# Variants of a helical minibinder against a phosphodiesterase GAF domain

A phenylalanine on a loop, next to a patch of aliphatic side chains, is the most distinctive residue of this site on the GAF domain of the dog (Canis lupus familiaris) rod cGMP-specific 3',5'-cyclic phosphodiesterase subunit beta. The binder has 70 residues and meets the site with two helices. All structures and binding outcomes here are computed estimates of how good the interface is, and none is supported by experiment.

Target sequence: NMERVVFKILRRLCTILRADRCSLFMYRQRNGVAELATRLFSVQPGSALEDCLVPPDSEIVFPLDIGVVGHVAQTKKMVNVQDVTECPHFSPFADELTGYETRNILATPIMNGKDVVAVIMALNKLDGPCFTSEDEDVFLKYLNFGTLNL

Starting binder sequence: SEEEHEEAEIRLLQRLMRLIANLRFDRIQIQDAYGGADGPEAKRLLRQVDRKHAREVRRLQREFDRLMAQ

A model of the two together, with the target as the first chain:
């Protein structure tokens, strides 16, 4: 079950990064329009899968031109948003839907060659004011598989 | 040792993420070719891609679970 594997990965990443939440947004095309969507929003270290998996008709979806998720998908570069109030790419859309308050974000694309296939997003550093350069290194170490993932 | 455990965890997570990325890429390619996931040919091809990766996903998942239990 792919959702369960993704859930376990996200839960572990929350622990490793000391993040309050993690999500994985999957790239897809819908009626010729590219978007990023997730059914596994707000995974925490102590979560059960049943608590994080939303119904298919309740997915959180970002068009490619909206939010930090869309920005990462377009630029294909990791971003570290230390304060969302200072980030022009931040959209409060998911927060408004879920009642969550995002303060800072660490997000990176998951690539296959030159093509984005997903975006991983960690929200709200637990043991500091924002994600550090050390957190960026850890994130890339666990997730960056450029030419070397055998 | 703790260092060896961490390195094994890093390599295993990288392998899992690579497998997920490859699966998603194959699925994206099929959906692009057929205008979505809903047609019978698209569904057939998506099932083939899913089956192709399923054994490796299960194997790596079990390996991950064992490592986390240590």
């Amino acid at each position: 079950n792919m959702e369960r594997v993704v859930f376990k990965i996200l839960r572990r990443l929350c622990t490793i990064l000391r993040a309050d939440r993690c999500s994985l947004f999957m790239y897809r095309q819908r009626n010729g329009v590219a978007e990023l969507a997730t059914r596994l929003f707000s995974v925490q270290p102590g979560s059960a899968l049943e608590d994080c998996l939303v119904p298919p008709d309740s997915e959180i979806v970002f068009p490619l031109d909206i939010g930090v998720v869309g920005h990462v998908a377009q630029t294909k570069k990791m971003v570290n948003v230390q304060d969302v109030t200072e980030c022009p790419h931040f959209s409060p859309f998911a927060d408004e839907l879920t009642g969550y308050e995002t303060r800072n974000i660490l997000a990176t694309p998951i690539m296959n060659g030159k093509d984005v296939v997903a975006v991983i997003m960690a929200l709200n550093k637990l043991d500091g004011p924002c994600f550090t350069s050390e957190d960026e290194d850890v994130f890339l170490k666990y997730l960056n598989f450029g030419t070397l993932n055998l | 040792s703790e260092e060896e455990h961490e390195e094994a965890e890093i390599r295993l997570l990288q392998r899992l993420m690579r497998l997920i990325a490859n699966l998603r890429f194959d699925r994206i390619q099929i959906q692009d070719a057929y205008g979505g996931a809903d047609g019978p040919e698209a569904k057939r091809l998506l099932r083939q891609v899913d089956r192709k990766h399923a054994r490796e996903v299960r194997r790596l998942q079990r390996e991950f679970d064992r490592l986390m239990a240590q």

In the starting model, binder M17, R18 and A21 gather around that phenylalanine, target F145. They belong to the first helix, which makes most of the contacts, while the second helix lies against target V5, K8 and R12. Each candidate is made by mutating the reference, the best binder so far, and is compared with it.

(1) The mutation R to L at position 24 is predicted to stabilize the complex greatly. The arginine, in the first helix, lies against target strand residues M26 and V117. Leucine keeps both contacts and also reaches target M2, which binder I20 gives up. These neighbours are all nonpolar, so the gain probably comes from replacing a charged group, costly to shield from water, with a hydrocarbon. This candidate becomes the reference.

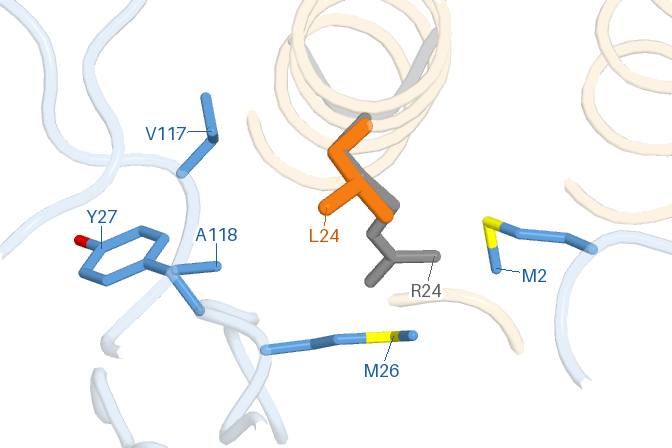
R to L at binder position 24 near target M2, M26 and V117, with the old side chain in gray, the new one in orange and target residues in blue. Dashes in these pictures mark polar contacts in a single prediction; the text follows the consensus of the predictions, so the two can differ.

(2) A candidate with E to D at position 9, L to K at position 16 and L to D at position 23 is predicted to bind far more weakly. In the reference, binder E9 forms a salt bridge with target R12 and rests on target Y142, while binder L16 and L23 cover target I9 and M2, respectively. The candidate cannot be placed reliably on the target, so its contacts are unknown. Charges facing nonpolar residues are a plausible cause, but the effects cannot be separated. The reference stands.

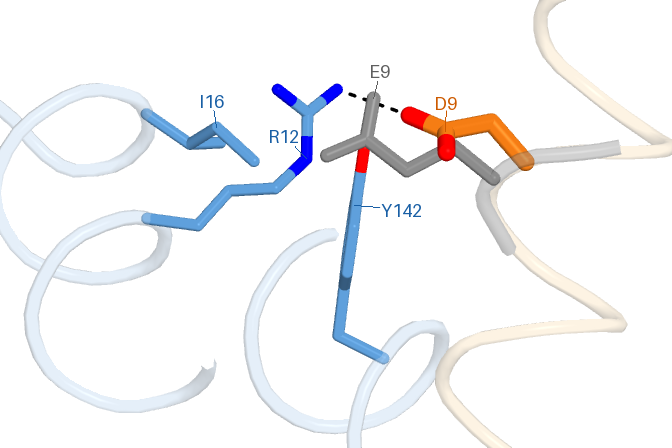
E to D at binder position 9, with target R12, I16 and Y142.

(3) Combining D to T at position 32 with Q to E at position 61 gives a candidate that is predicted to bind more tightly. Binder T32 only grazes target Q29, to which the aspartate makes a hydrogen bond. On the second helix, binder E61 keeps the glutamine's packing against target V5 and K8 and adds salt bridges to target R4 and K8. Charge pairing with this basic helix is the likelier source of the gain, although neither mutation is tested alone. Both are carried forward.

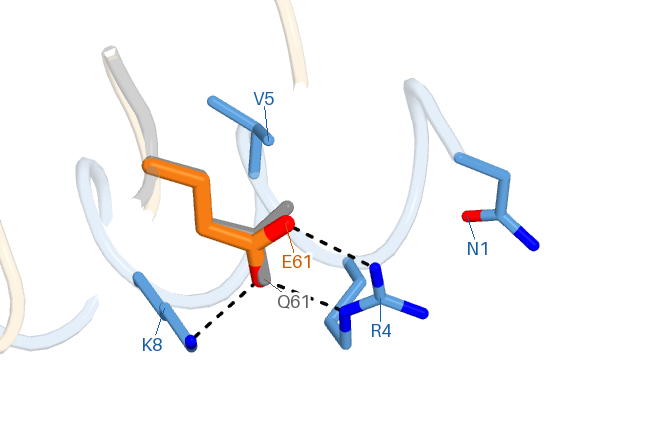
Q to E at binder position 61, with target R4, V5 and K8.

(4) F to Y at position 25 leaves predicted binding about the same. Either ring lies against target N112, D115 and V117, and the added hydroxyl finds no new partner in the model. The reference keeps F25.

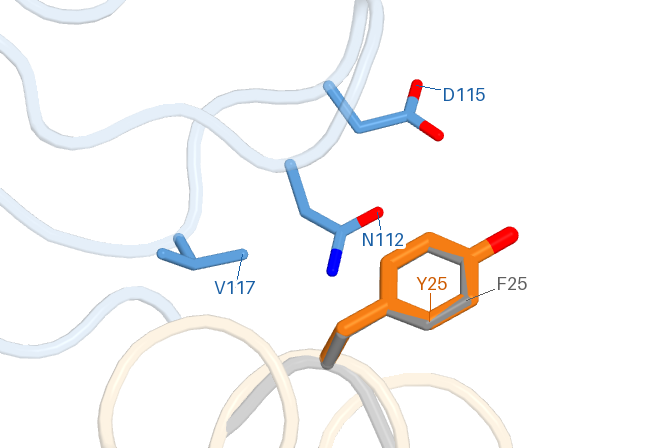
F to Y at binder position 25, beside target N112, D115 and V117.

(5) Together, E to Q at position 9 and L to G at position 23 are predicted to destabilize the complex. Binder Q9 has only a hydrogen bond to target R12 in place of the salt bridge and the packing against target R12 and Y142. Glycine loses the leucine's contact with target M2 and generally favors helices less. Elsewhere, binder R18 and A21 gain contacts with target F145, while binder G35 loses its backbone hydrogen bond to target N31. Either mutation could be responsible, and neither is kept.

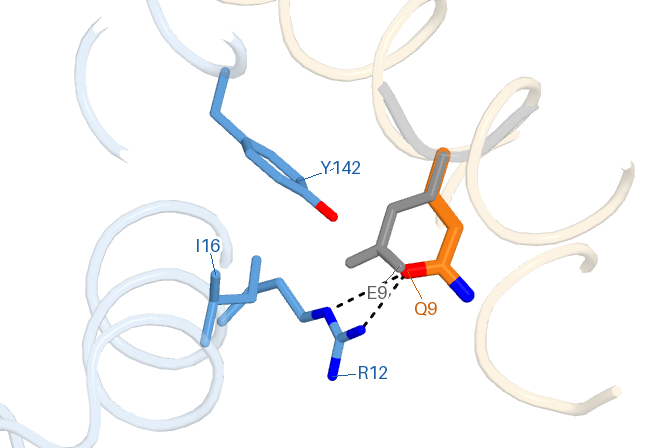
E to Q at binder position 9, with target R12, I16 and Y142.

(6) With L to R at position 16, the binder is predicted to bind more weakly. Leucine sits against target I9. Arginine retains that contact and extends to target V5 and K8, bringing its positive charge close to the lysine's. Nearby, binder E9 loses packing against target R12 and Y142, as does binder I10 against target K141. Repulsion probably outweighs the wider reach, and the reference is unchanged.

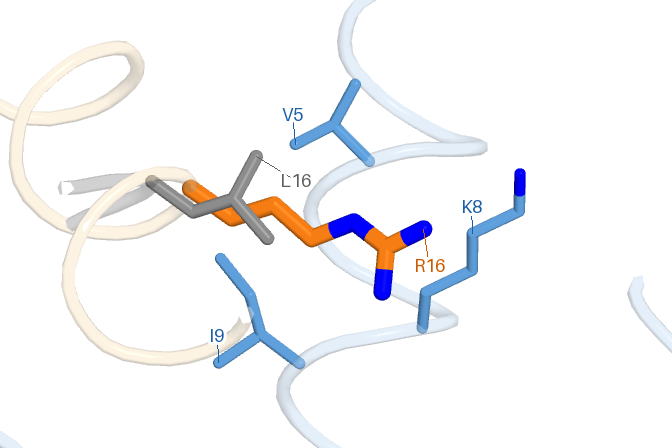
L to R at binder position 16, alongside target V5, K8 and I9.

(7) Q to M at position 14, F to W at position 25 and V to S at position 57 jointly make little difference to predicted stability. Binder M14 trades the glutamine's hydrogen bond to the target K141 backbone, and its contact with target N144, for packing against target Y142 and L150. Binder W25 has the same partners as phenylalanine, and position 57 only brushes target V5 with either side chain. The hydrogen bond from binder N22 to target N112 also disappears. Gains and losses may cancel, and the candidate is set aside.

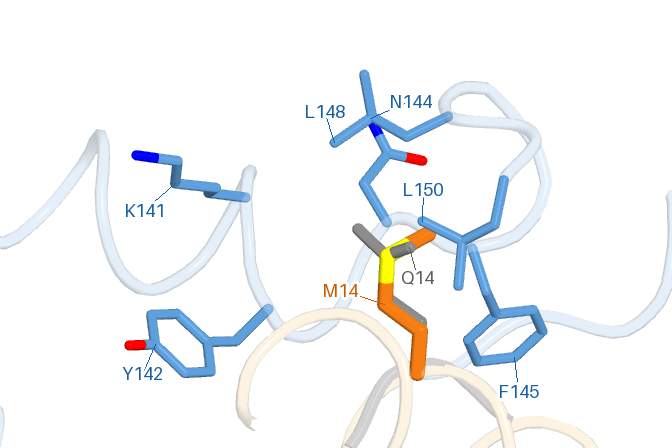
Q to M at binder position 14, with target K141, Y142, N144 and L150.

(8) A candidate carrying T to R at position 32 is predicted to bind about as tightly as the reference. Where threonine hardly reaches target Q29, arginine lies against it and forms a salt bridge with target D115. The added contacts bring no evident benefit, perhaps because ordering a long, flexible side chain offsets them. Binder T32 stays.

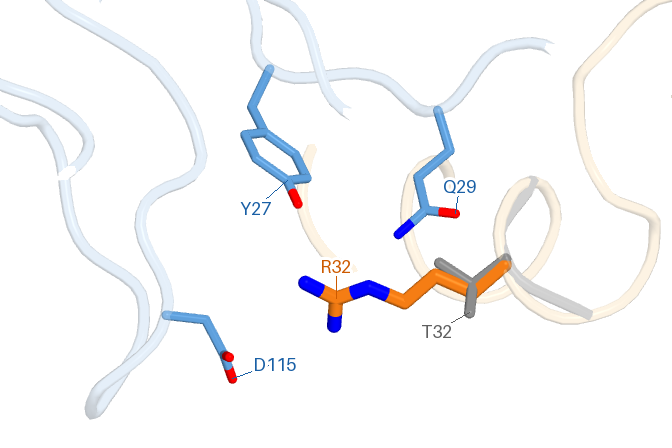
T to R at binder position 32, near target Y27, Q29 and D115.

(9) E to D at position 9, paired with F to L at position 64, is predicted to destabilize the complex. The shorter acid still forms a salt bridge with target R12 but loses the packing against it and target Y142. On the second helix, binder F64 spans target K8 and R12, whereas leucine reaches only K8. Both mutations thus reduce packing around target R12, which may explain the outcome. Neither is adopted.

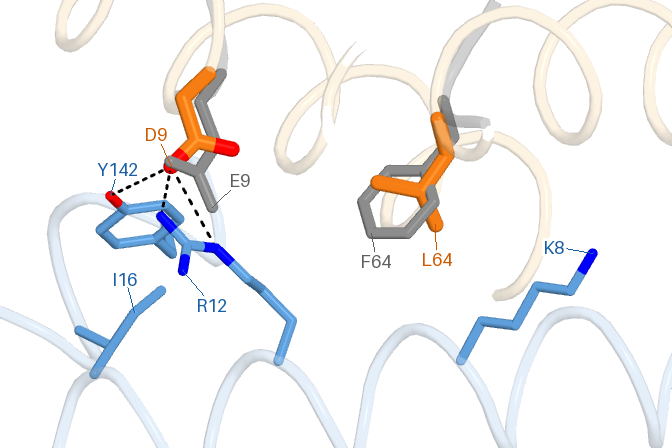
E to D at binder position 9 and F to L at position 64, with target K8, R12 and Y142.

(10) With L to I at position 13, L to I at position 16 and L to Y at position 23, the candidate is predicted to bind more tightly. Each position keeps its target partners: I9 and Y142 for position 13, I9 for 16, and M2 for 23. The contacts change elsewhere, as binder Q14 gains a hydrogen bond to the target N144 backbone and joins binder A21 against target F145. Binder M17 and L24 lose touch with target I9 and M2, respectively. The helix may settle better against the target's F145 loop, but no single mutation can be credited. All three enter the reference.

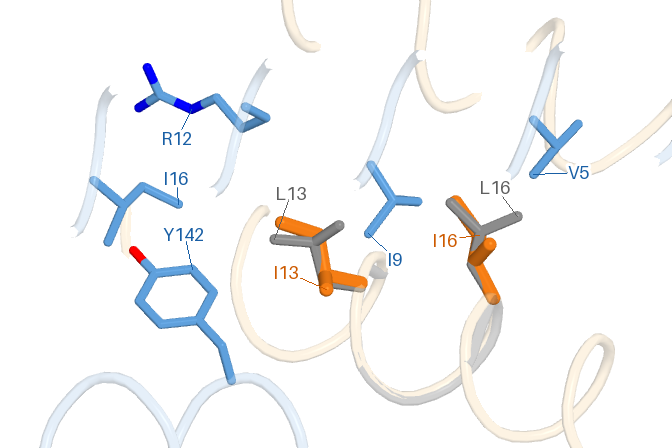
L to I at binder positions 13 and 16, with target V5, I9, R12 and Y142.

(11) I to V at position 16 with F to R at position 25 has no appreciable effect on predicted binding. Valine still covers target I9. Arginine keeps the ring's contact with target N112 but not those with D115 and V117, and binder M17 loses contact with target I120. The result suggests that a smaller aliphatic residue suffices at 16 and that the ring at 25 is dispensable. The reference is retained.

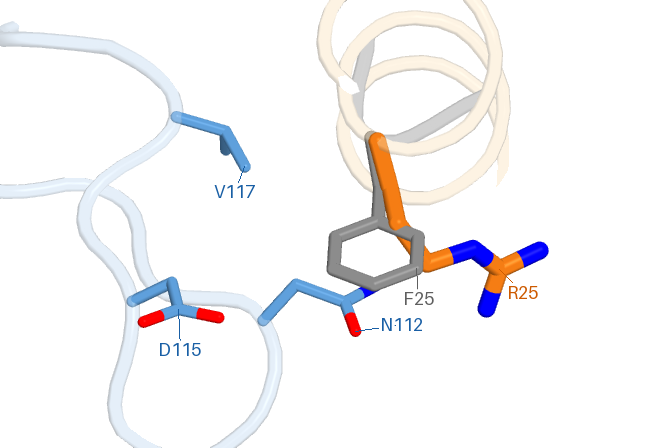
F to R at binder position 25, beside target N112, D115 and V117.

(12) The mutation I to W at position 20 is predicted to destabilize the complex. Isoleucine rests on target V6, while tryptophan also reaches target M2, L24, I110 and A118. Other contacts appear too, including binder H53 with target M2, but binder M17, E61 and F64 lose packing against target I120, K8 and R12, respectively. The bulky ring may displace the surrounding interface and cost more than it adds. Binder I20 is kept.

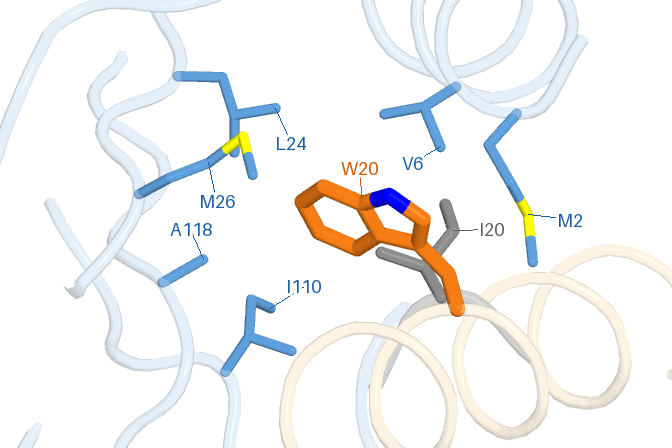
I to W at binder position 20, among target M2, V6, L24, I110 and A118.

(13) After I to Y at position 13, predicted stability is essentially unchanged. Tyrosine keeps the contacts with target I9 and Y142, adds target R12, I16 and L143, and hydrogen-bonds to the target backbone at I9 and L13. Binder E9 meanwhile loses packing against target R12. The contacts alone do not explain why this richer network brings no gain. The reference keeps I13.

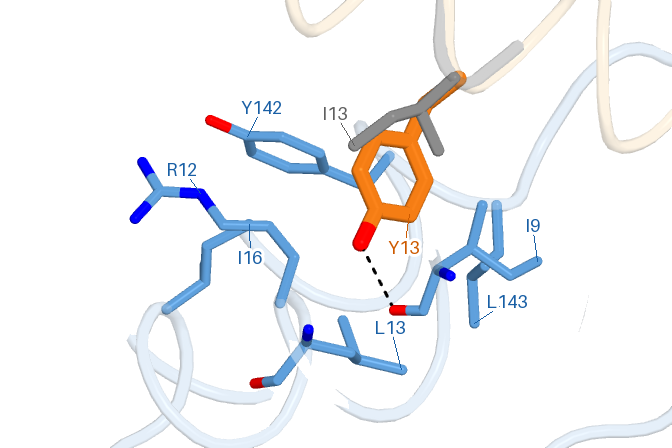
I to Y at binder position 13, among target I9, R12, L13, Y142 and L143.

(14) F to Q at position 25 yields a candidate predicted to bind much like the reference. Glutamine touches target N112 but gives up target D115 and V117. With tyrosine, tryptophan and arginine also appearing here in neutral candidates, the identity of this side chain seems to matter little. Binder F25 remains.

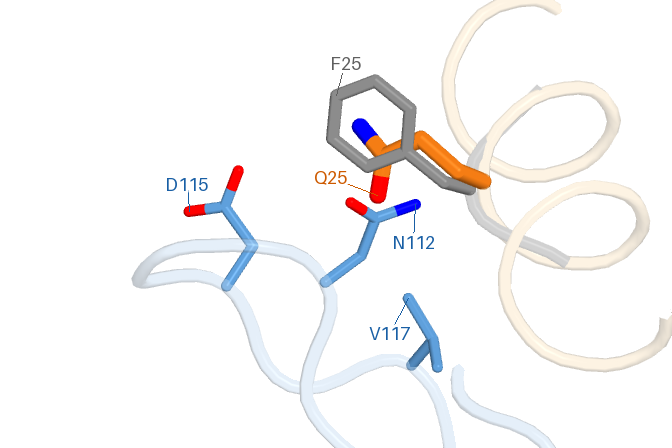
F to Q at binder position 25, beside target N112, D115 and V117.

(15) The combination of E to T at position 9, F to D at position 64 and D to W at position 65 is predicted to destabilize the complex severely. Binder T9 loses the salt bridge and only skims target R12 and Y142. Binder D64 makes no lasting contact where phenylalanine covers target K8, I9 and R12. Binder W65 lies against target V5 and K8 but forfeits the salt bridge to K8, and binder V57 and E61 also lose some packing. The combined loss of charge pairing and packing along the target's basic helix probably explains the large effect. The candidate is dropped.

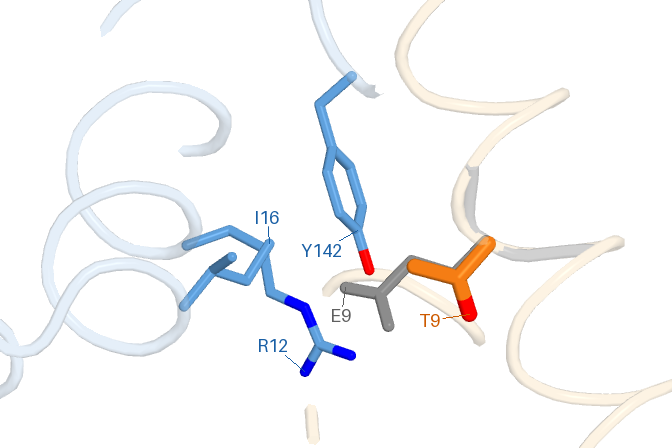
E to T at binder position 9, with target R12, I16 and Y142.

(16) With A to V at position 21, the binder is predicted to bind about equally well. Valine keeps alanine's contact with target F145 and adds target N112 and V117, while binder N22 loses its hydrogen bond to target N112. The exchange appears to be even, and the reference keeps A21.

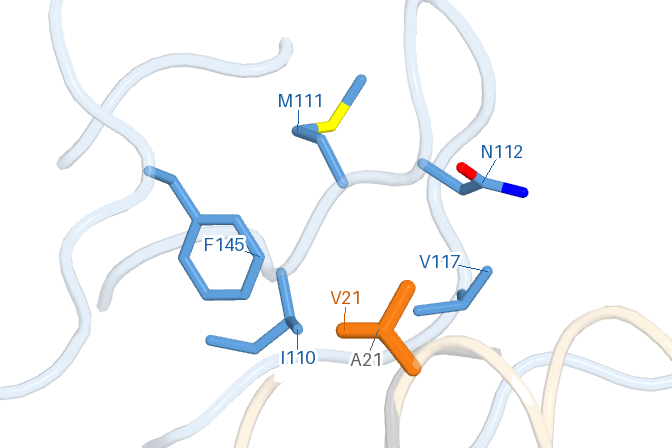
A to V at binder position 21, near target N112, V117 and F145.

The best design overall is candidate 10, which is predicted to bind far more tightly than the start and has a confidently modelled interface. Its new residues are I13, I16, Y23, L24, T32 and E61.

Final binder sequence: SEEEHEEAEIRLIQRIMRLIANYLFDRIQIQTAYGGADGPEAKRLLRQVDRKHAREVRRLEREFDRLMAQ

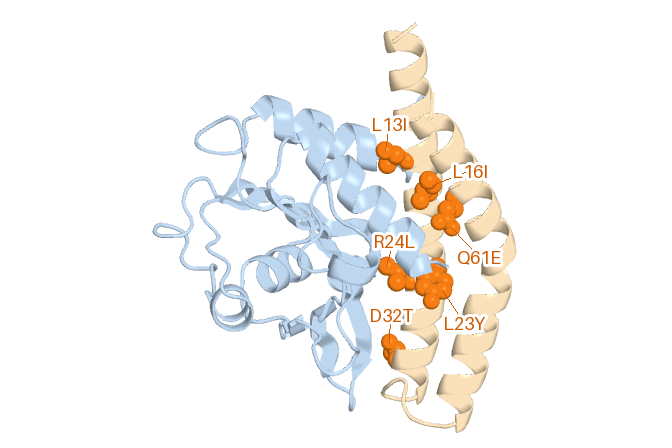
The final complex, with the target in pale blue, the binder in pale orange and side chains that differ from the start as orange spheres.

The predictions favor a binder with a nonpolar face on its first helix. Leucine at position 24, against target M26 and V117, gives the clearest gain. Binder I13, I16 and I20 cover target I9, V6 and Y142, and binder Y23 covers target M2. Binder Q14, M17 and A21 surround target F145, with the glutamine hydrogen-bonding to the nearby target backbone. Along the target's basic helix, the models favor acids at binder positions 9, 61 and 65 and phenylalanine at 64, although this evidence comes from combined mutations. Glutamate seems to suit position 9 because it supplies both charge and packing.

The predictions disfavor arginine at binder positions 16 and 24 and tryptophan at 20. Candidates that put glycine or aspartate at 23, or replace binder E9 or F64, also fare worse. Binder positions 25 and 32 tolerate varied side chains, and larger residues at 13 and 21 add contacts without improving predicted binding.